Biochemist: The target is an endoribonuclease: MNRYKLRRILEAEFKEINRKIEEARLASGHGHRFHLEYTYHFIDDLLLRNINIDDTLSLIKGLKEKIHEVDSYMSLPYPPHLDEKRVEGVEYRPIRLEITNGSLWIGITPSKIPPSSEYSSSLTCRMAIVNSRRLTSNVTTKVIKMEGL

The starting minibinder is: GFYSRLSDDDQYDLGFLFDVLAHPDFSPEEKRRRIEEASREDPRFAAVVELARSDPEGRRYLRRFQ

Modelled complex:
């Protein structure tokens, strides 16, 4: 498997995943639109770490069951730069979102653009790793655990 | 600043470093052990850790979370 073959597979699969996510969002009544993207860093992780592609896609597909958690996450204000003072009493969006089944982890960054019912915000898959000891309580990361995976 | 000059992928990896360093329940030894383990498992993470430790502004950020 090479980068170009894997990219073609992911292109088709993410298109379908994003269609299903939009259907689930509409059914749930949540108004903030989002869609999943990926990077070559994510593709390289899958290849270099020999991560099962079907397991990866199964984990990502689980987000359609977590629309409420994603919407809540995206509704938090994006934090100020690490150098800048946070406003006391404000809960900020963790700069990273990770999804996991307990051993497989997919790392995601959100668009900095405020969430909208009109514009679909990108959630970009940047990292994949298999590590059963990875942190589930994080300062900069929101973790969504997927059931039955 | 230092953080904003990094690529998006380097910023992602640096976030894991900060999560370990800022963890309220980790001893300094546990923090060191987790960083060393992650560095052995991923050369890209190791490079980001070294970059943060070698840069004066990077070292200032690391001290903030310890």
């Amino acid at each position: 498997m090479n980068r170009y073959k894997l990219r073609r597979i992911l292109e088709a699969e993410f298109k379908e995943i994003n269609r299903k996510i939009e259907e689930a969002r509409l059914a749930s009544g949540h108004g903030h639109r989002f869609h999943l993207e990926y990077t070559y860093h994510f593709i390289d992780d899958l290849l270099l770490r020999n991560i099962n592609i079907d397991d990866t896609l199964s984990l990502i597909k689980g987000l359609k069951e977590k629309i409420h958690e994603v919407d809540s996450y995206m509704s938090l204000p994006y934090p100020p730069h690490l150098d800048e003072k946070r406003v006391e009493g404000v809960e900020y969006r963790p700069i990273r979102l990770e999804i996991t089944n307990g051993s497989l982890w997919i790392g995601i960054t959100p668009s900095k653009i405020p969430p909208s019912s009109e514009y679909s915000s990108s959630l970009t898959c940047r990292m994949a790793i298999v590590n059963s000891r990875r942190l589930t309580s994080n300062v900069t990361t929101k973790v969504i655990k997927m059931e039955g995976l | 600043g230092f953080y904003s000059r990094l690529s998006d992928d380097d910023q992602y990896d640096l976030g894991f470093l900060f999560d370990v360093l800022a963890h309220p329940d980790f001893s300094p030894e546990e923090k060191r052990r987790r960083i060393e383990e992650a560095s052995r498992e991923d050369p890209r993470f190791a490079a980001v850790v070294e970059l943060a430790r070698s840069d004066p502004e990077g070292r200032r950020y690391l001290r903030r979370f310890q």

Structural biologist: The structures and binding effects are all computed, so they are plausible guesses rather than measurements.

Biochemist: In the binder, V20 grazes target L135, E41 hydrogen-bonds to target N131, and R64 to the backbone of target L82. Any binding benefit from V20A/E41G/R64V?

Structural biologist: None. It's a predicted liability, and the mutant has no reliable placement. Glycine and valine cannot make those side-chain hydrogen bonds, which may matter, but no single mutation can be blamed.

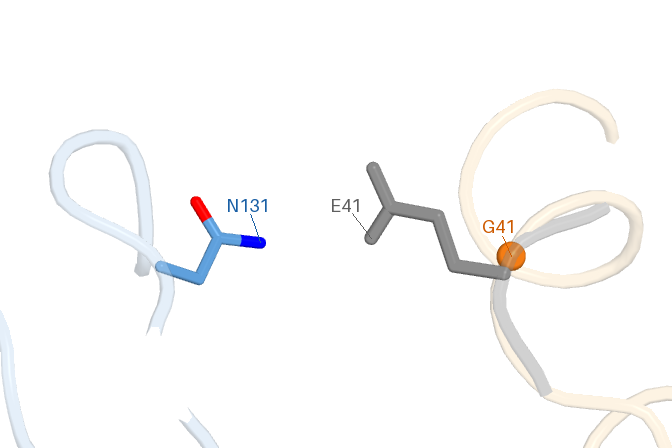
Overlay of E41G near target N131, with the old side chain gray, the new one orange and the target blue. Dashes in these pictures mark polar contacts in a single prediction; the text goes by what most predictions agree on, which may be fewer bonds.

Biochemist: Binder Y12 lies against target R96, E98, G107, T109, R126 and M127, hydrogen-bonding to E98 and, through its backbone, to R96. Does Y12F raise, lower or preserve binding?

Structural biologist: It lowers predicted binding, and the pose becomes uncertain. The hydroxyl that bonds to target E98 seems useful, at least in this sequence.

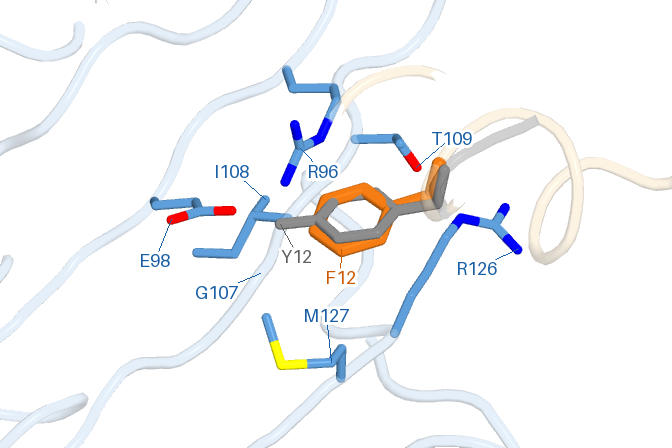
Y12F among target R96, E98, T109 and M127.

Biochemist: Binder Y3, in a loop, rests on target L82. How would you describe the impact of Y3Q?

Structural biologist: Negligible, the prediction suggests. Glutamine touches target H81 and L82 and bonds to the L82 backbone, while binder R34 loses its bond to the target's R133 backbone. These changes may cancel, and the starting design stays.

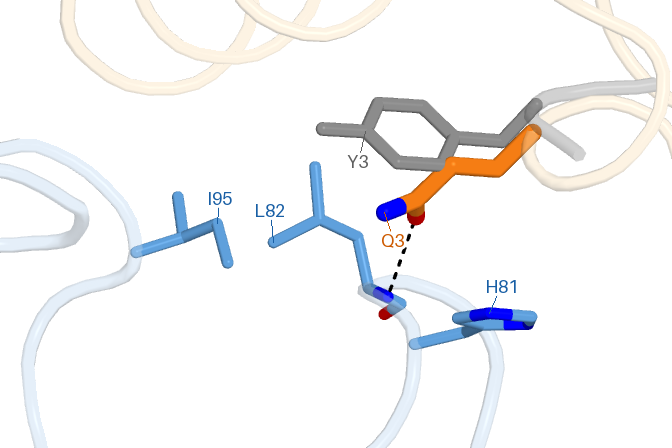
Y3Q beside target H81, L82 and I95.

Biochemist: Next to binder Y3 on target L82, binder S4 brushes target H81. Binder R44 bonds to target H41 and D45, near the like charge of R49. What's the verdict on Y3M/S4T/R44N?

Structural biologist: Unfavorable: much weaker predicted binding, with no dependable pose. Asparagine cannot replace arginine's salt bridge to target D45, though the loop mutations could also contribute.

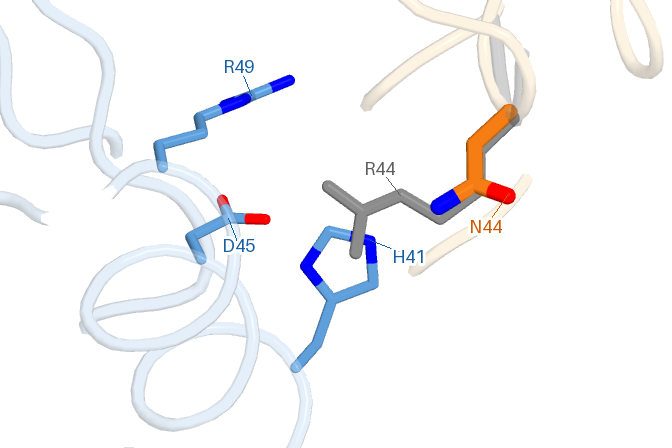
Overlay of R44N near target H41, D45 and R49.

Biochemist: Binder Y3 and F18 both touch target L82, and binder Y12 bonds to target E98. Where does Y3F/Y12F/F18E land relative to the best design so far?

Structural biologist: On par, as modelled, so it isn't kept. F3 holds target L82, and F12 stays in place without the E98 bond. E18 gains a salt bridge to target R96 and packing against T140, both of which binder D19 loses. Since Y12F alone hurts, its companions apparently compensate.

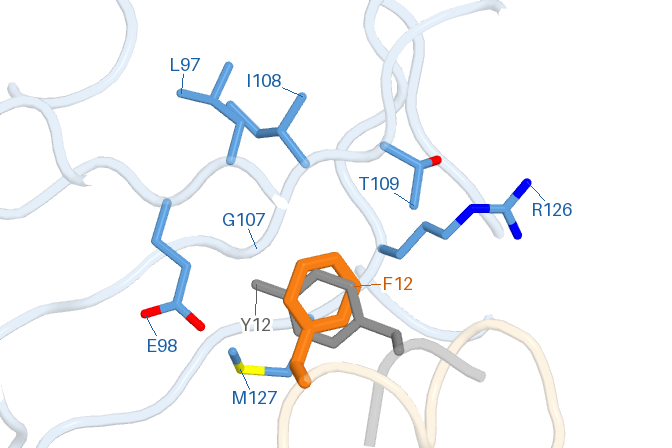
Y12F among target E98, G107, I108 and M127.

Biochemist: Binder Y61, in the fourth helix, touches and hydrogen-bonds to target D83. Any benefit from Y61F?

Structural biologist: Yes, a large predicted benefit, making this the best design so far. F61 lies against target L82 and D83. The backbones of binder F2 and Y3 now bond to D83, and Y3 also reaches target H81. Removing the hydroxyl may free D83 to engage the binder's opening loop.

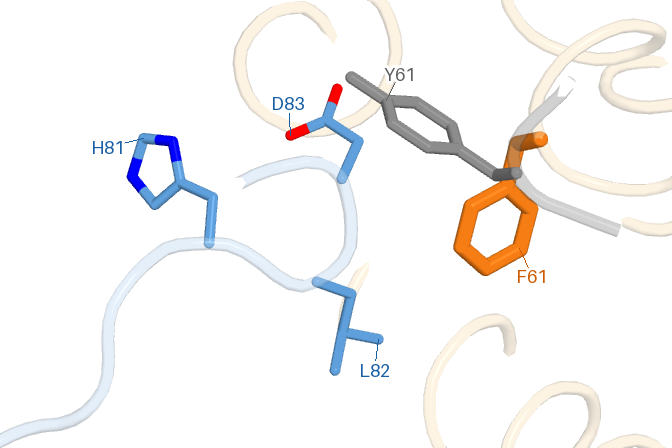
Y61F beside target H81, L82 and D83.

Biochemist: Along the binder's first helix, Y12 bonds to target E98, G15's backbone bonds to target T140, and F18 now touches target L82, V139 and T140. Does Y12F/G15A/F18V raise, lower or preserve binding?

Structural biologist: It raises predicted binding, and all three join Y61F in the best design so far. F12 loses target E98 but adds contact with R126 and a backbone bond to R96. A15 nestles against target R96 and T140, while V18 keeps target L82 and T140. Alanine may fill a gap and steady the helix, but its contribution isn't isolated.

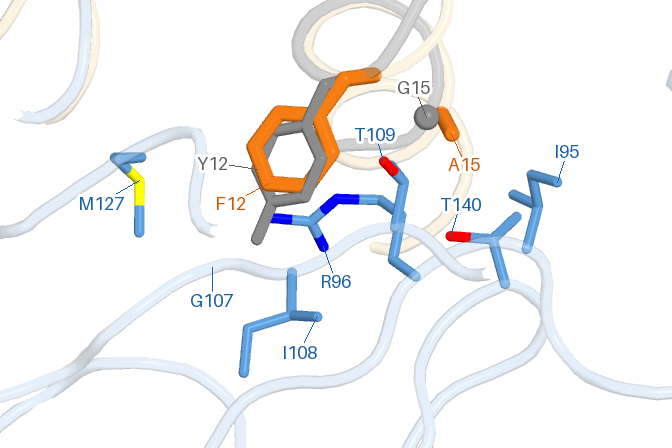
Y12F/G15A near target R96, T109, M127 and T140.

Biochemist: Binder E41, in the second helix, bonds to target N131 and, through its backbone, to target R49. How would you describe the impact of E41L?

Structural biologist: Strongly negative, by prediction. The binder docks differently, with L41 against target V139. Leucine's side chain cannot hydrogen-bond, so a polar contact that helps set the orientation is probably lost.

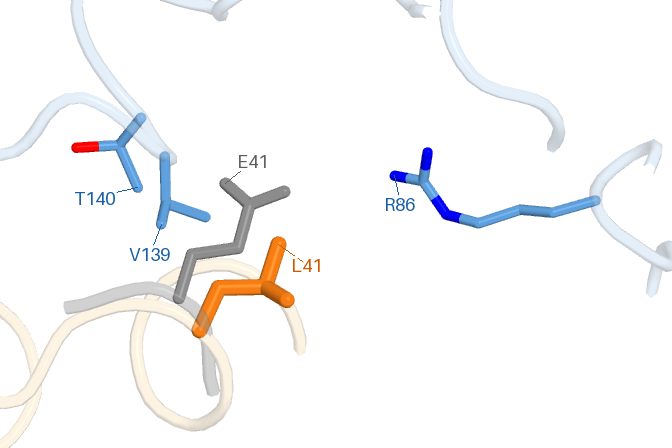
Overlay of E41L with target R86, V139 and T140.

Biochemist: Binder F65 only skims target L82. What's the binding verdict on F65Y?

Structural biologist: Indifferent: no real predicted change, so F65 stays. The new hydroxyl bonds to the backbone of target L82, perhaps gaining no more than it gives up with water.

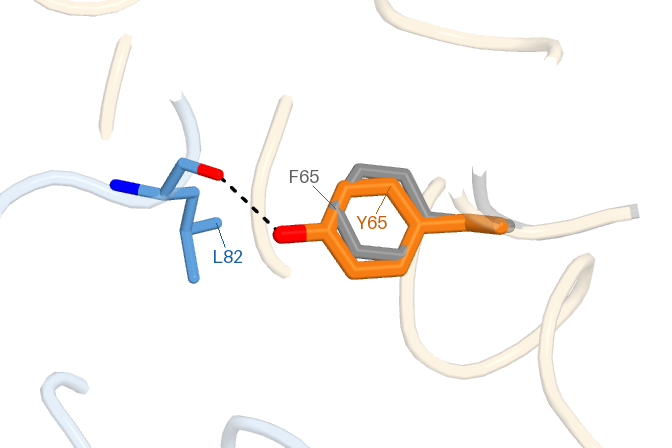
F65Y beside target L82.

Biochemist: Binder F16 sits against target R96, R134 and L135. Binder H23 grazes target L135 and N138, and binder R34 touches L135 and bonds to the target's R133 backbone. Where does F16M/H23N/R34Q land?

Structural biologist: Far below the best design so far, as computed. In a changed pose, M16 meets target R96, G107 and M127, while N23 and Q34 make only glancing contacts. The old residues may together secure the target loop around L135.

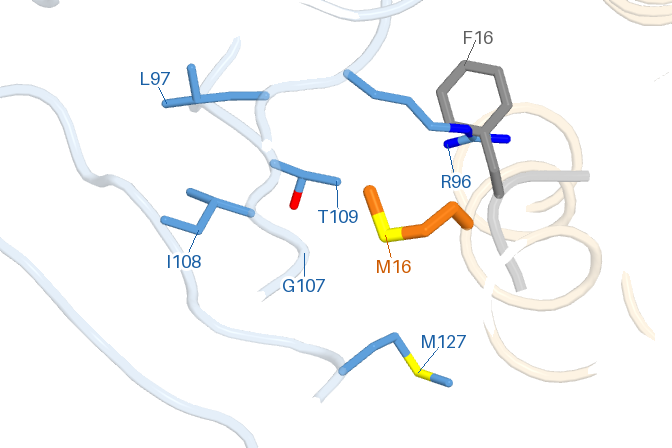
Overlay of F16M with target R96, G107 and M127.

Biochemist: Binder F16 and R34 share target L135, and binder F65 skims target L82. Any benefit from F16M/R34Q/F65Y?

Structural biologist: None. It's a severe predicted liability. The binder shifts, putting M16 on target I95, R96 and T140, with Q34 scarcely engaged and Y65 lacking a steady partner. F65Y alone is harmless and H23 is intact, so suspicion falls on F16M, R34Q or both.

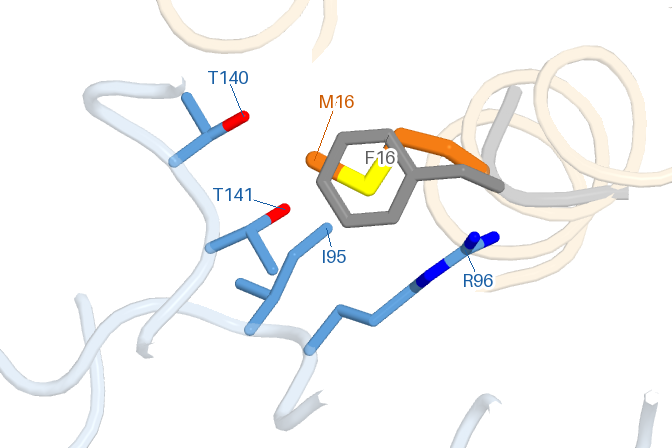
Overlay of F16M with target I95, R96 and T140.

Biochemist: Binder D19 forms a salt bridge with target R96 and hydrogen-bonds to target V139, T140 and T141. Does D19H raise, lower or preserve binding?

Structural biologist: It sharply lowers predicted binding. Histidine bonds to target N138 and T141, but the salt bridge and the bonds to V139 and T140 vanish, and binder A15 no longer nestles against T140. A bulkier, mostly neutral ring probably cannot serve both arginine and backbone as a compact carboxylate does.

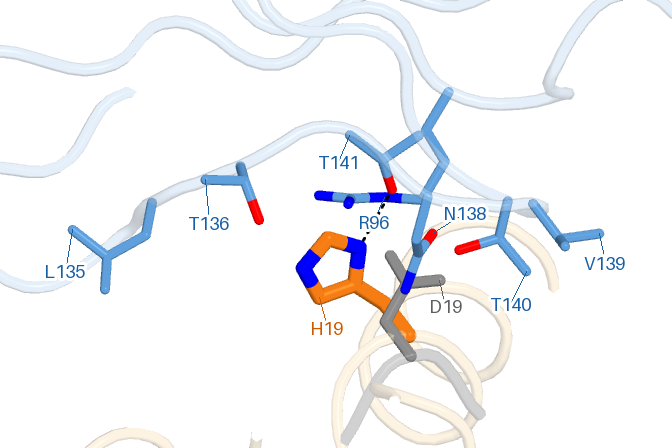
D19H among target R96, N138, T140 and T141.

Biochemist: Binder S4 now rests on target H81, with its backbone bonded to target D83. How would you describe the impact of S4L?

Structural biologist: Very negative, in the prediction. Leucine still touches target H81, but the backbone bonds from binder positions 2 and 4 to target D83 disappear. Its bulk may keep the binder's loop from settling closely.

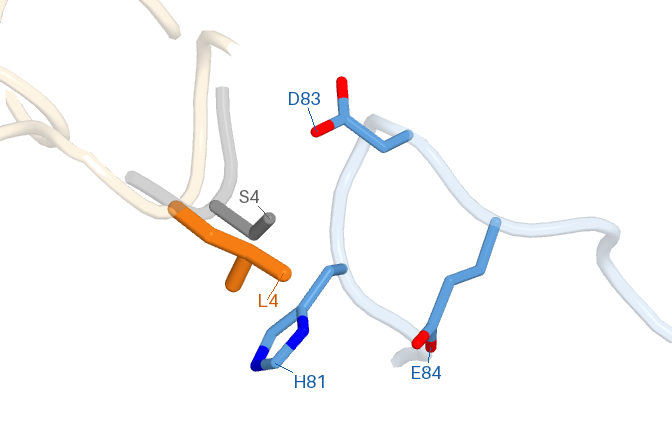
S4L beside target H81, D83 and E84.

Biochemist: Binder D8 pairs with target R126, binder F16 touches target R96, R134 and L135, and binder E41 bonds to target R49 and N131. What's the verdict on D8P/F16M/E41L?

Structural biologist: Unfavorable: far weaker modelled binding. The binder repositions, with P8 on target R49, M16 on target R96 and L41 on target V139. E41L is damaging enough alone; proline also removes a charge and may distort the first helix.

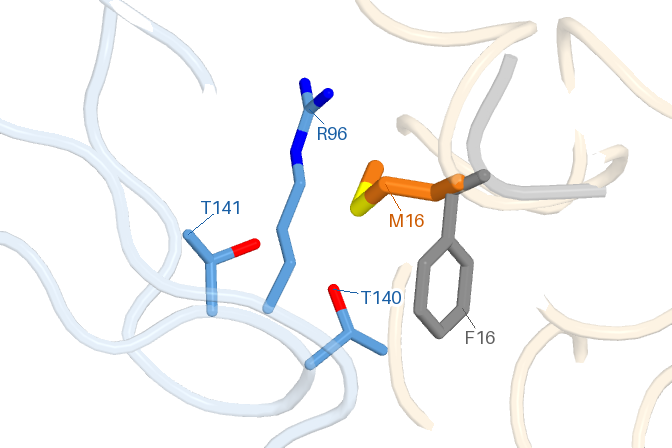
Overlay of F16M with target R96, T140 and T141.

Biochemist: Binder F16 and E41 have those same partners, while S54, in the third helix, has no lasting target contact. Where does F16Y/E41L/S54T land?

Structural biologist: Far below the best design so far in predicted binding, with no trustworthy pose. E41L could account for that, so this mutant says little about the other mutations.

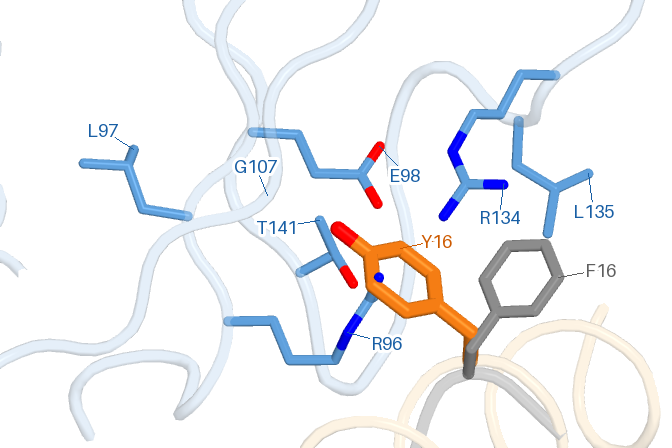
Overlay of F16Y near target R96, R134 and L135.

Biochemist: Binder F16 presses on target R96, R134 and L135, binder H23 grazes target L135 and N138, and binder F61 covers target L82 and D83. Any benefit from F16I/H23M/F61V?

Structural biologist: None. A large loss is predicted. In an altered pose, I16 meets target I95, R96 and T140, M23 brushes target K112, and V61 has no steady partner. Smaller, branched side chains may fail to replace the rings, though their effects can't be separated.

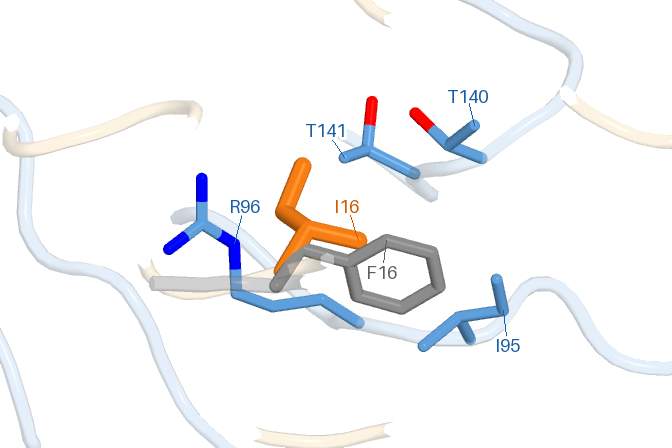
Overlay of F16I with target I95, R96 and T140.

Biochemist: Binder F12 lies on the target's strands around G107, binder A15 touches target R96 and T140, and binder R44 touches target H41 and pairs with D45. Does F12Y/A15N/R44A raise, lower or preserve binding?

Structural biologist: It greatly lowers expected binding. Y12 regains the bond to target E98, and N15 keeps alanine's contacts while adding target I95. However, A44 disengages and binder R64 lets go of target D83. Losing the D45 salt bridge is a plausible cause, though not an isolated one.

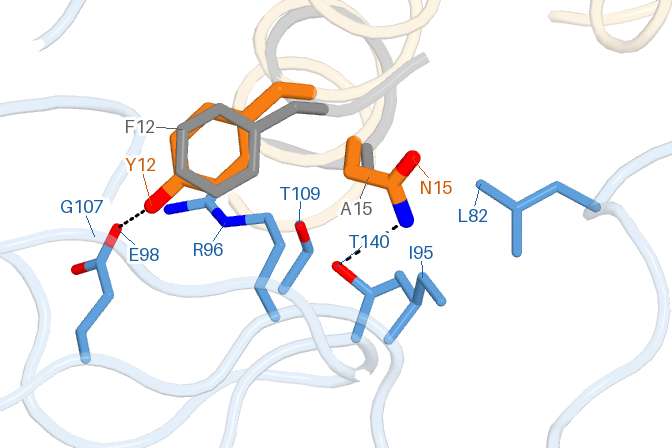
F12Y/A15N near target I95, R96, E98 and T140.

Biochemist: Binder Y3 spans target H81, L82 and D83, binder D8 pairs with target R126, and binder E41 bonds to target R49 and N131. How would you describe the impact of Y3W/D8P/E41L?

Structural biologist: Strongly negative, as predicted. The pose is too uncertain for contacts to explain it. E41L may again suffice, leaving the effects of tryptophan and proline unresolved.

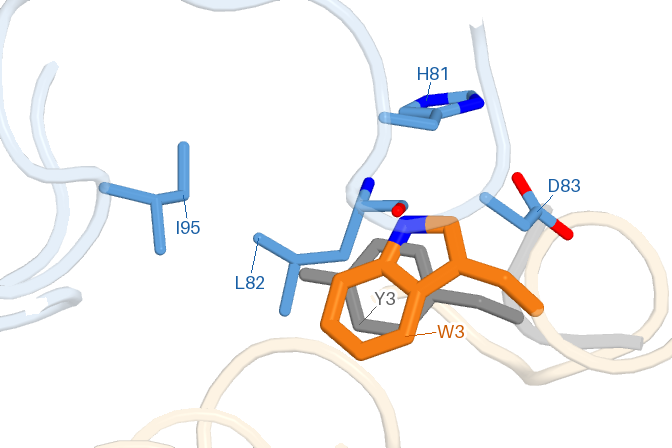
Overlay of Y3W near target H81, L82 and D83.

Biochemist: Which design is best overall?

Structural biologist: The one carrying Y12F/G15A/F18V/Y61F, which has a confidently modelled interface and is predicted to bind far better than the start: GFYSRLSDDDQFDLAFLVDVLAHPDFSPEEKRRRIEEASREDPRFAAVVELARSDPEGRRFLRRFQ

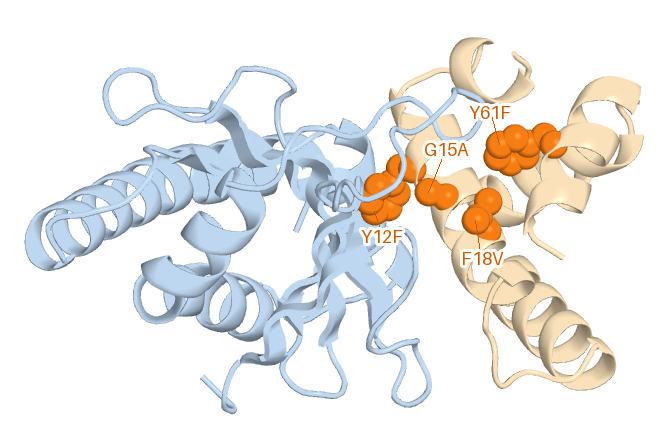
The whole final complex, with the target pale blue, the binder pale orange and the side chains that differ from the start as orange spheres.

Biochemist: What does this target want from a binder?

Structural biologist: The predictions favor a first helix that combines close packing with acidic anchors. Binder F12 lies on the target's strands, and binder F16 spans target R96 and L135. Phenylalanine at 12 is favored together with small A15 and V18, though not alone in the starting design. Binder D19 supplies a compact carboxylate for target R96 and the stretch around T140, while binder D8 and D9 pair with target R126.

At target H81 to D83, the clearest predicted gain comes from a ring without a hydroxyl at binder position 61. The binder's opening loop then bonds to D83 through its backbone, with a small serine preferred over leucine at 4. Elsewhere, the predictions favor polar binder E41 for target N131 and, less certainly, binder R34 for the target's R133 backbone and binder R44 for target D45.

They argue against leucine at binder position 4 or 41 and histidine at 19. Every mutant replacing binder F16 also fares badly, though always alongside other mutations. An extra hydrogen bond to the target's L82 backbone, from binder position 3 or 65, brings no predicted gain by itself.